Designing a minibinder against prephenate dehydratase TdaC

The target is prephenate dehydratase TdaC from Alphaproteobacteria, or possibly one domain of it.

Target sequence: MDVQFETNSDVGYIPDAETFAWVKQVHTLGPTGTNCERAALSWALRRCQNASVKLHRTMEQAADSVACQDGAVLVGVVAYPHLHSIIYAHIQKMKLLDVFIMNTDNMVLASRTGAEPLTCATHPAPEKLLPTKVERRFVSSNVVAARDCAEGHADGCITTLCAAEKFGLPILRKFGPVPMGFTIHGPLEKRACQDCTQHA

Starting binder, a helical protein of 83 residues: MSEEMFKQLEGMDPRQAEQFIDFVRAHVVQMLESGERNPAAVRLAIRLIERVIERMKDHPKIQKRAKRILKLLKAVLKRLEES

Modelled complex:
């Protein structure tokens, strides 16, 4: 049984889902609608199929939850501020297991009126898409940025195209999707090759 | 994916069932990774997998795999409907 998975091309097929079959939960930064959630769902479908995705208010909270339980992994993103601090805080309990690239959602500058904004709601990660002179209103997600703009708490926002359209916001500039690195961290003692007692 | 696929499921054997599961999984992964938003396709994927579960009652390994994928497909749909 020596080449079946290697003779299967990856066109229209996702090979080797058994490597991470032990994973029951995939933890990452929320809320729903984020790039991290989409990455987690994609990775779970591609790699482990028997996992649910759990969302947290911060990546630090997600990491703490993974470090405390069996059968869990963390989805990190290279753009997260101080991801290195999370890695080293948990070095005794977690290690990097997988990495992959996925494009982010299509990012835009939107405004409530279509005029150039003086204030913008933005998550901290993409905030450098704004000129220095624009006042930032920092928010917890791209969806919240669009909502806050639509509700009048800021003149504009940095958000996804989908969120801007959902809230009917005029689009001033499109930045496009950005290839982004995502990382999988999990327990030191649960290796990828699991052909022993848990196999059904 | 289309309504025509339900006719194909009426006569499926276990190998065909696994191929349908793999096809659905690959399609939804591609949708997620590209950023495409198509909740109707995910709803159809869910219905197809539910039919596999129903037809494969005598094949517990296939049924277990289909039930696992069904949970993830429902989470995908929830994301698309909420975001």
């Amino acid at each position: 049984m020596d080449v079946q998975f290697e003779t299967n091309s990856d066109v229209g097929y996702i090979p080797d889902a058994e490597t991470f079959a032990w994973v029951k939960q995939v933890h990452t930064l929320g809320p729903t609608g984020t790039n991290c959630e989409r990455a987690a769902l994609s990775w779970a479908l591609r790699r482990c199929q028997n996992a649910s995705v759990k969302l947290h208010r911060t990546m630090e909270q997600a990491a703490d939850s993974v470090a405390c339980q069996d059968g869990a992994v963390l989805v990190g993103v290279v753009a997260y501020p101080h991801l290195h601090s999370i890695i080293y805080a948990h070095i005794q309990k977690m290690k990097l297991l997988d990495v992959f690239i996925m494009n982010t959602d299509n990012m835009v500058l939107a405004s409530r009126t279509g005029a150039e904004p003086l204030t913008c709601a933005t998550h901290p990660a993409p905030e450098k898409l704004l000129p220095t002179k624009v006042e930032r209103r920092f928010v917890s997600s791209n969806v919240v940025a669009a909502r806050d703009c639509a509700e009048g708490h800021a003149d504009g926002c940095i958000t996804t195209l989908c969120a801007a359209e959902k809230f009917g916001l005029p689009i001033l500039r499109k930045f496009g999707p950005v290839p982004m690195g995502f990382t999988i961290h999990g327990p030191l003692e649960k290796r990828a090759c699991q052909d022993c007692t848990q196999h059904a | 994916m289309s309504e025509e696929m339900f006719k194909q499921l009426e006569g499926m054997d276990p190998r065909q069932a696994e191929q349908f599961i793999d096809f659905v999984r690959a399609h939804v992964v591609q949708m997620l990774e590209s950023g495409e938003r198509n909740p109707a396709a995910v709803r159809l994927a869910i219905r197809l997998i539910e039919r596999v579960i129903e037809r494969m009652k005598d094949h517990p390994k296939i049924q277990k795999r289909a039930k696992r994928i069904l949970k993830l497909l429902k989470a995908v749909l929830k994301r698309l409907e909420e975001s």

The site centres on a target helix where hydrophobic L41, A44 and L45 lie among polar and charged E37, R38, S42 and R46. The binder covers it with its second and fourth helices. Every structure and every verdict on binding here comes from computation, not from experiment.

Q: What happens with G35E and R37W, in the loop after the binder's second helix, plus E82S in its fourth helix?

A: Predicted binding is much weaker. Originally, binder G35 grazes target R38, R37 rests on target C162, and E82 meets target T32 and K166. The mutant cannot be placed reliably. Losing a flexible glycine may strain the loop, but no single mutation can be blamed.

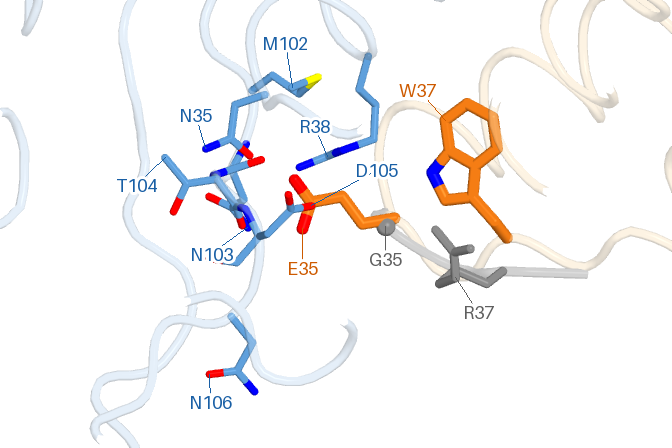
G35E and R37W on the earlier design's pose near target R38, N103 and D105, with old side chains gray, new ones orange and target residues blue. Throughout, dashed lines are the polar contacts of just the one model drawn; only those that persist from model to model count as bonds in the text.

Q: How does S83K, at the binder's C-terminus, fare?

A: It is a poorer predicted binder. Serine brushes target G33 and K166, while lysine brushes only K166. Repulsion between the two lysines is plausible, though such faint contacts explain little.

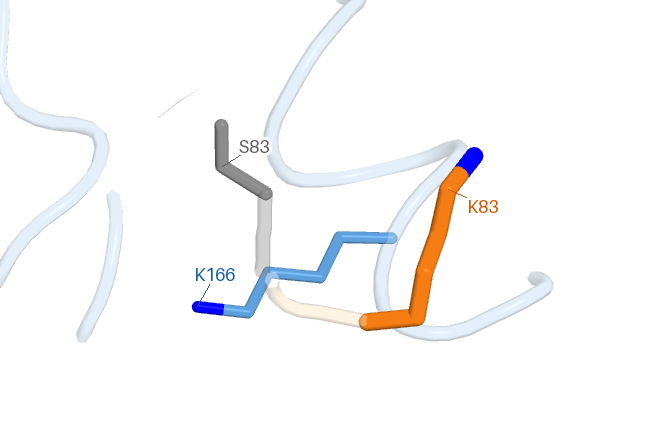
S83K beside target K166, with the old binder laid onto the new pose.

Q: What does E33Q do in the second helix?

A: The modelled interaction gets much weaker. Binder E33 hydrogen-bonds to target S42, forms a salt bridge with target R46 and lies against target M102. Glutamine keeps only the hydrogen bond. Since the two side chains are similar in size, the negative charge is probably what matters.

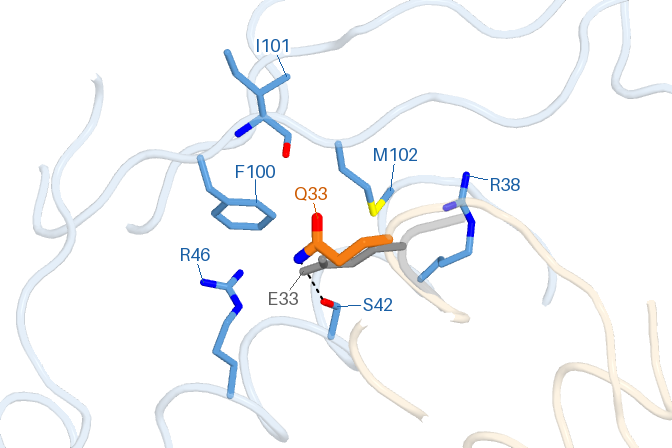
E33Q among target S42, R46 and M102.

Q: What about D22L in the second helix, with K64V and L72I in the fourth?

A: This is a far poorer predicted binder, with no dependable placement. Binder D22 and K64 have no lasting target contact beforehand, whereas L72 sits against target A44, L45 and Q49. That makes L72I a suspect, although this mutant does not isolate it.

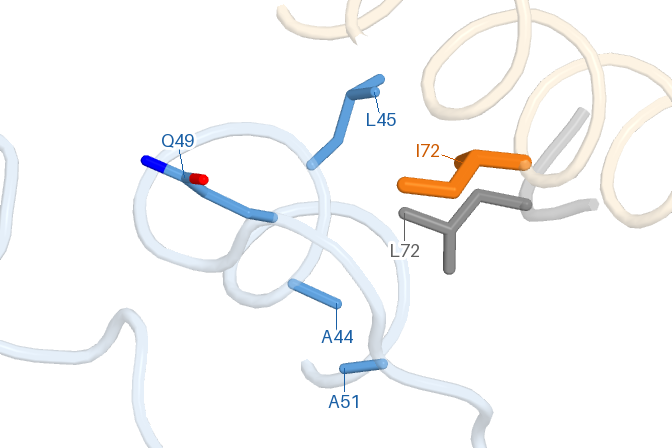
L72I near target A44, L45 and Q49.

Q: Suppose the second helix takes D22E, R25H and V28L together?

A: Predicted binding is far weaker. Binder D22 is off the interface, but R25 and V28 both cover target L45, and R25 also reaches target Q49. A shorter histidine and a larger leucine may fit that surface badly, though the mutant's position is too uncertain to tell.

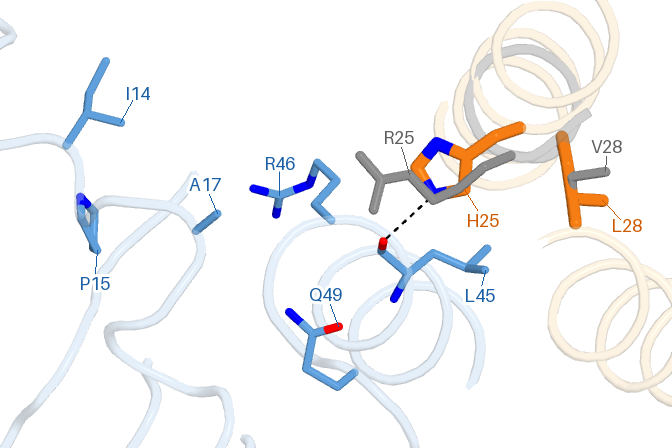
R25H and V28L near target L45, R46 and Q49.

Q: How do L32I in the second helix, G35I in the following loop and R79E in the fourth helix combine?

A: The modelled interaction gets weaker. Binder I32 keeps leucine's contacts with target R38 and S42 but loses target L41. Binder E79 gives up arginine's hydrogen bonds to the backbone of target G33 and T34, and faces target E37 with a like charge instead of a salt bridge. Meanwhile, binder I35 reaches target N103 and P177, and binder R37 pairs with target D105, gains that apparently fall short of the losses.

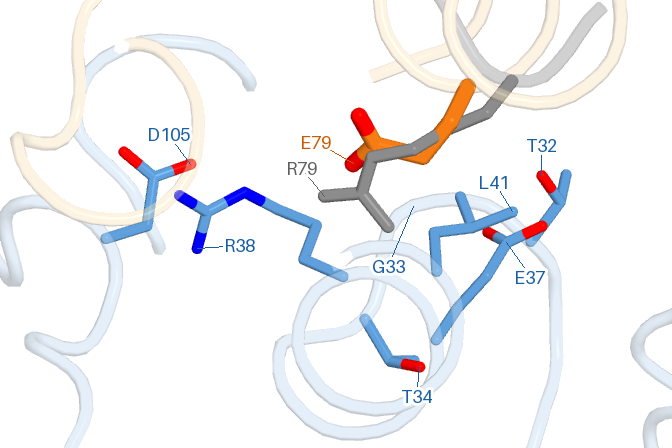
R79E among target G33, E37, R38 and L41.

Q: What follows from V28Y and E33L in the second helix, with L73F in the fourth?

A: The mutant is a much poorer predicted binder, and no trustworthy complex emerges. Aromatic rings may crowd target L45, which binder V28 contacts and L73 skims. Leucine also cannot replace binder E33's bonds to target S42 and R46.

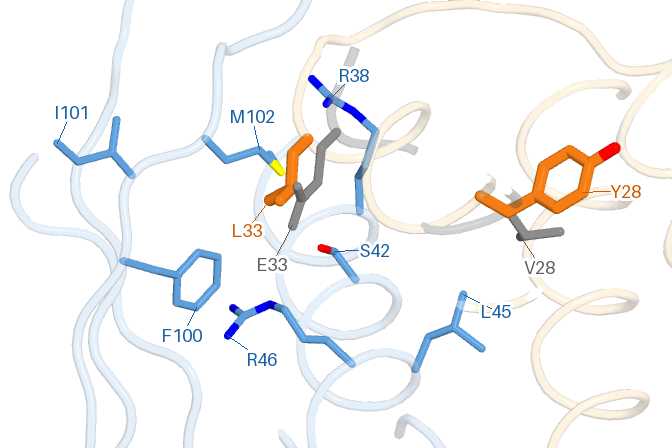
E33L and V28Y near target S42, L45 and R46.

Q: And D22L and L32I in the second helix, with R65A in the fourth?

A: Predicted binding is much weaker. Beforehand, binder L32 nestles against target R38, L41 and S42, R65 only grazes target Q49, and D22 has no steady partner. Isoleucine branches nearer the backbone and may fit less well, but without a reliable model the cause stays open.

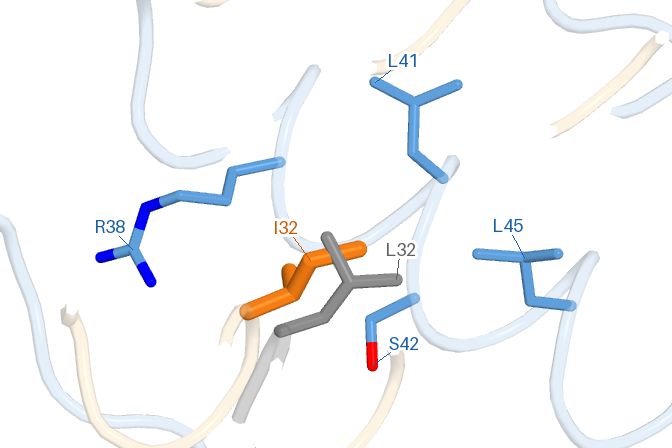
L32I beside target R38, L41 and S42.

Q: What does E82A do near the end of the fourth helix?

A: Predicted binding is stronger, and this becomes the best design so far. Alanine keeps the backbone hydrogen bond with target K166 and loses glutamate's contact with target T32. The contacts do not explain the gain, though alanine's preference for helices might contribute. E82A is carried forward.

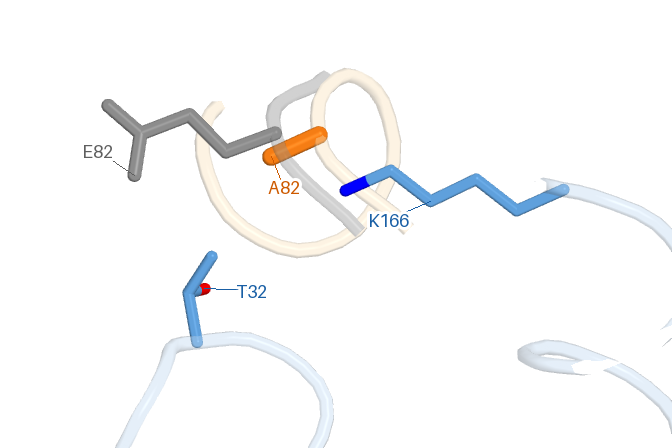
E82A near target T32 and K166.

Q: Does adding D13N, in a binder loop, matter?

A: Predicted binding is about the same, and the mutation is not kept. Neither aspartate nor asparagine holds a contact with the target.

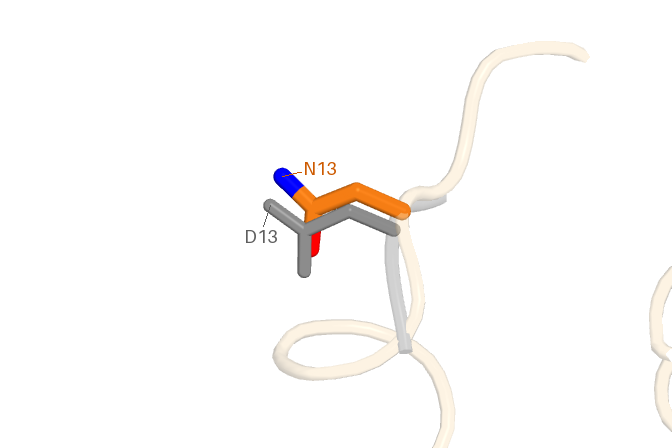
D13N, with no target residue close enough to draw.

Q: What about D22E by itself, in the second helix?

A: The modelled interaction is essentially unchanged, so the best design so far stands. Neither acid engages the target, which suggests that R25H, V28L or both caused the earlier loss in its company.

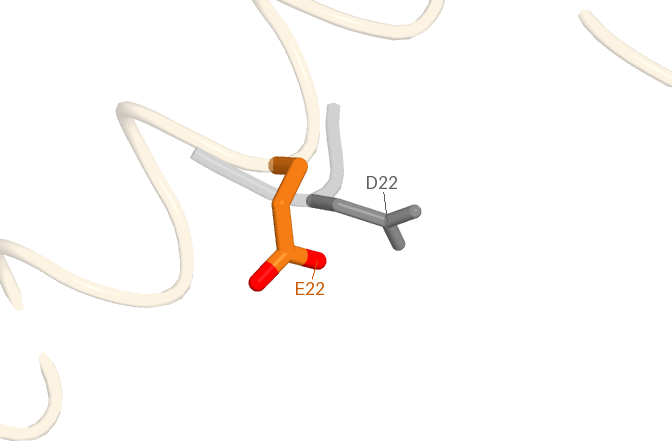
D22E, with no target residue near enough to show.

Q: How does L72I fare alone, in the fourth helix?

A: It gives a far poorer predicted binder. In the best design so far, leucine touches target A44 and L45, while isoleucine reaches only L45. Both are hydrophobic and equal in size, so shape appears decisive.

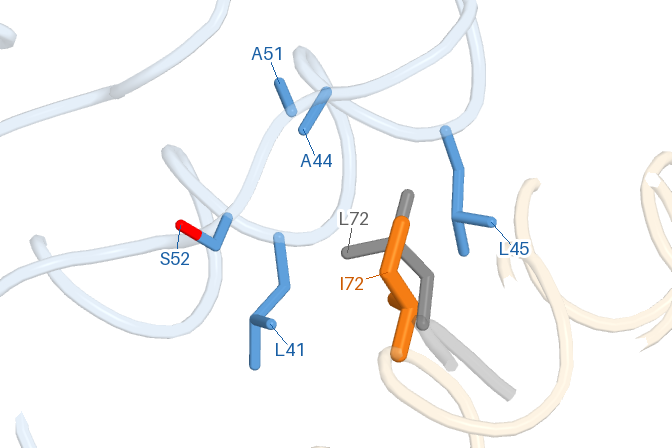
L72I among target L41, A44 and L45.

Q: What happens with L32F in the second helix, plus I69L and A75F in the fourth?

A: The modelled interaction gets far weaker. Before the change, binder L32 meets target R38, L41 and S42, I69 rests on target L45, and A75 skims target L41. Two new rings might overcrowd that area, but the mutant has no credible placement to confirm it.

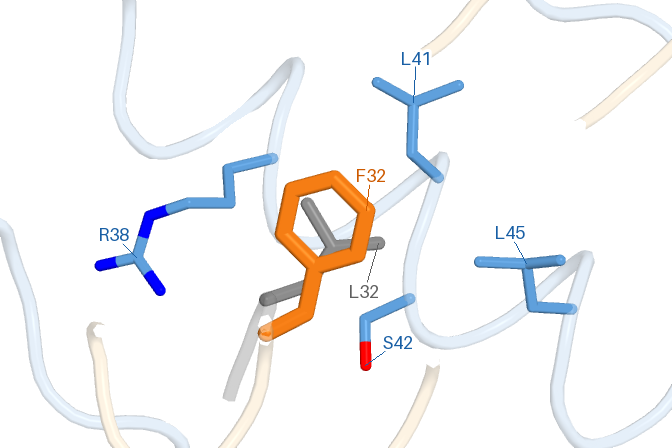
L32F near target R38, L41 and S42.

Q: What comes of D22E, I53L and R79A, in the second, third and fourth helices respectively?

A: The mutant is a better predicted binder, and all three mutations are kept. Binder positions 22 and 53 stay off the interface. Binder R79 bonds to the backbone of target G33 and T34 and forms salt bridges with target E37 and D105, but lies near the positive target R38. Alanine merely rests on target E37. Elsewhere, binder E33 and S34 gain backbone hydrogen bonds with target N103, and binder R37 gains one to the backbone of target G33. Removing the long arginine may let the binder settle differently, although I53L or the combination could be responsible.

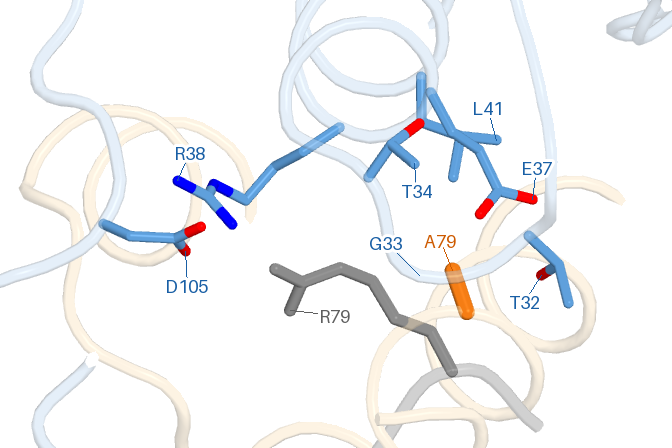
R79A among target G33, E37, R38 and D105.

Q: How do F23T in the second helix and E36L and R37Q in the adjoining loop fare?

A: Predicted binding stays about level, and they are not kept. Binder Q37 leans on target R38, giving up arginine's contacts with target G33, D105 and C162. Binder position 23 remains out of contact, L36 brushes target N106, and S83 now rests on target G33. Relief of the repulsion from target R38 may offset the lost bonds.

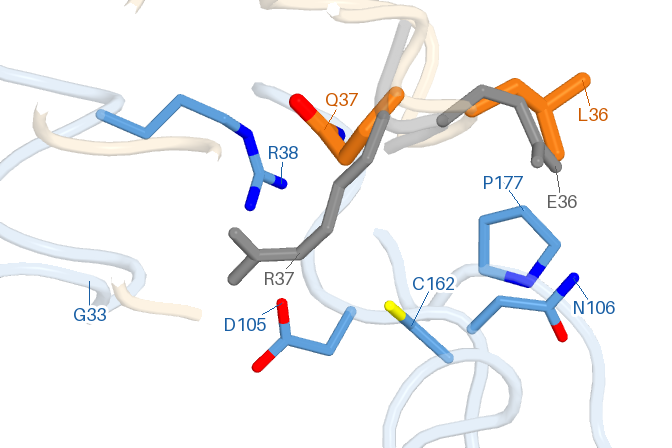
R37Q and E36L near target R38, D105, N106 and C162.

The best design overall carries D22E, I53L, R79A and E82A. Its complex is modelled with confidence, and its predicted binding is much stronger than the starting design's.

Final sequence: MSEEMFKQLEGMDPRQAEQFIEFVRAHVVQMLESGERNPAAVRLAIRLIERVLERMKDHPKIQKRAKRILKLLKAVLKALEAS

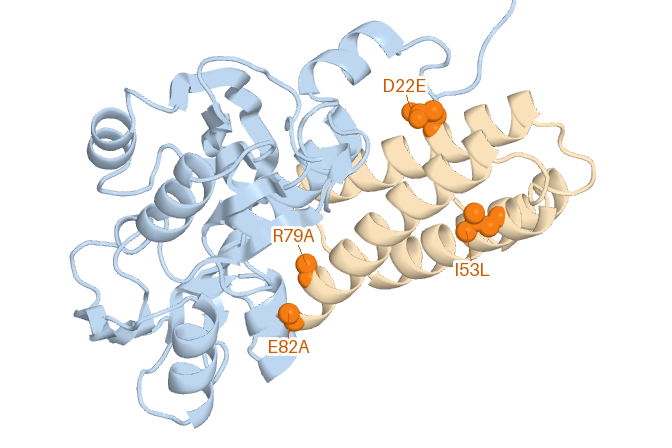
The whole final complex, with the target pale blue, the binder pale orange and side chains that differ from the start as orange spheres.

For this target, the predictions favor a closely fitted hydrophobic face with a charged anchor beside it. Binder R25, V29 and L72 cover target L45, binder V76 covers target L41, and binder L32 lies against target R38 and S42. Single mutations give the clearest support to glutamate at binder position 33, opposite target R46, and to leucine at 72. Alanine is favored at binder position 82 and, less certainly, at 79, while positions 13 and 22 tolerate conservative swaps.

The predictions argue against neutralizing binder E33, putting isoleucine at 72 or ending the chain with lysine. Replacing binder L32, enlarging V28 or placing an acid at 79 also looks unfavorable, though those changes appear only alongside other mutations.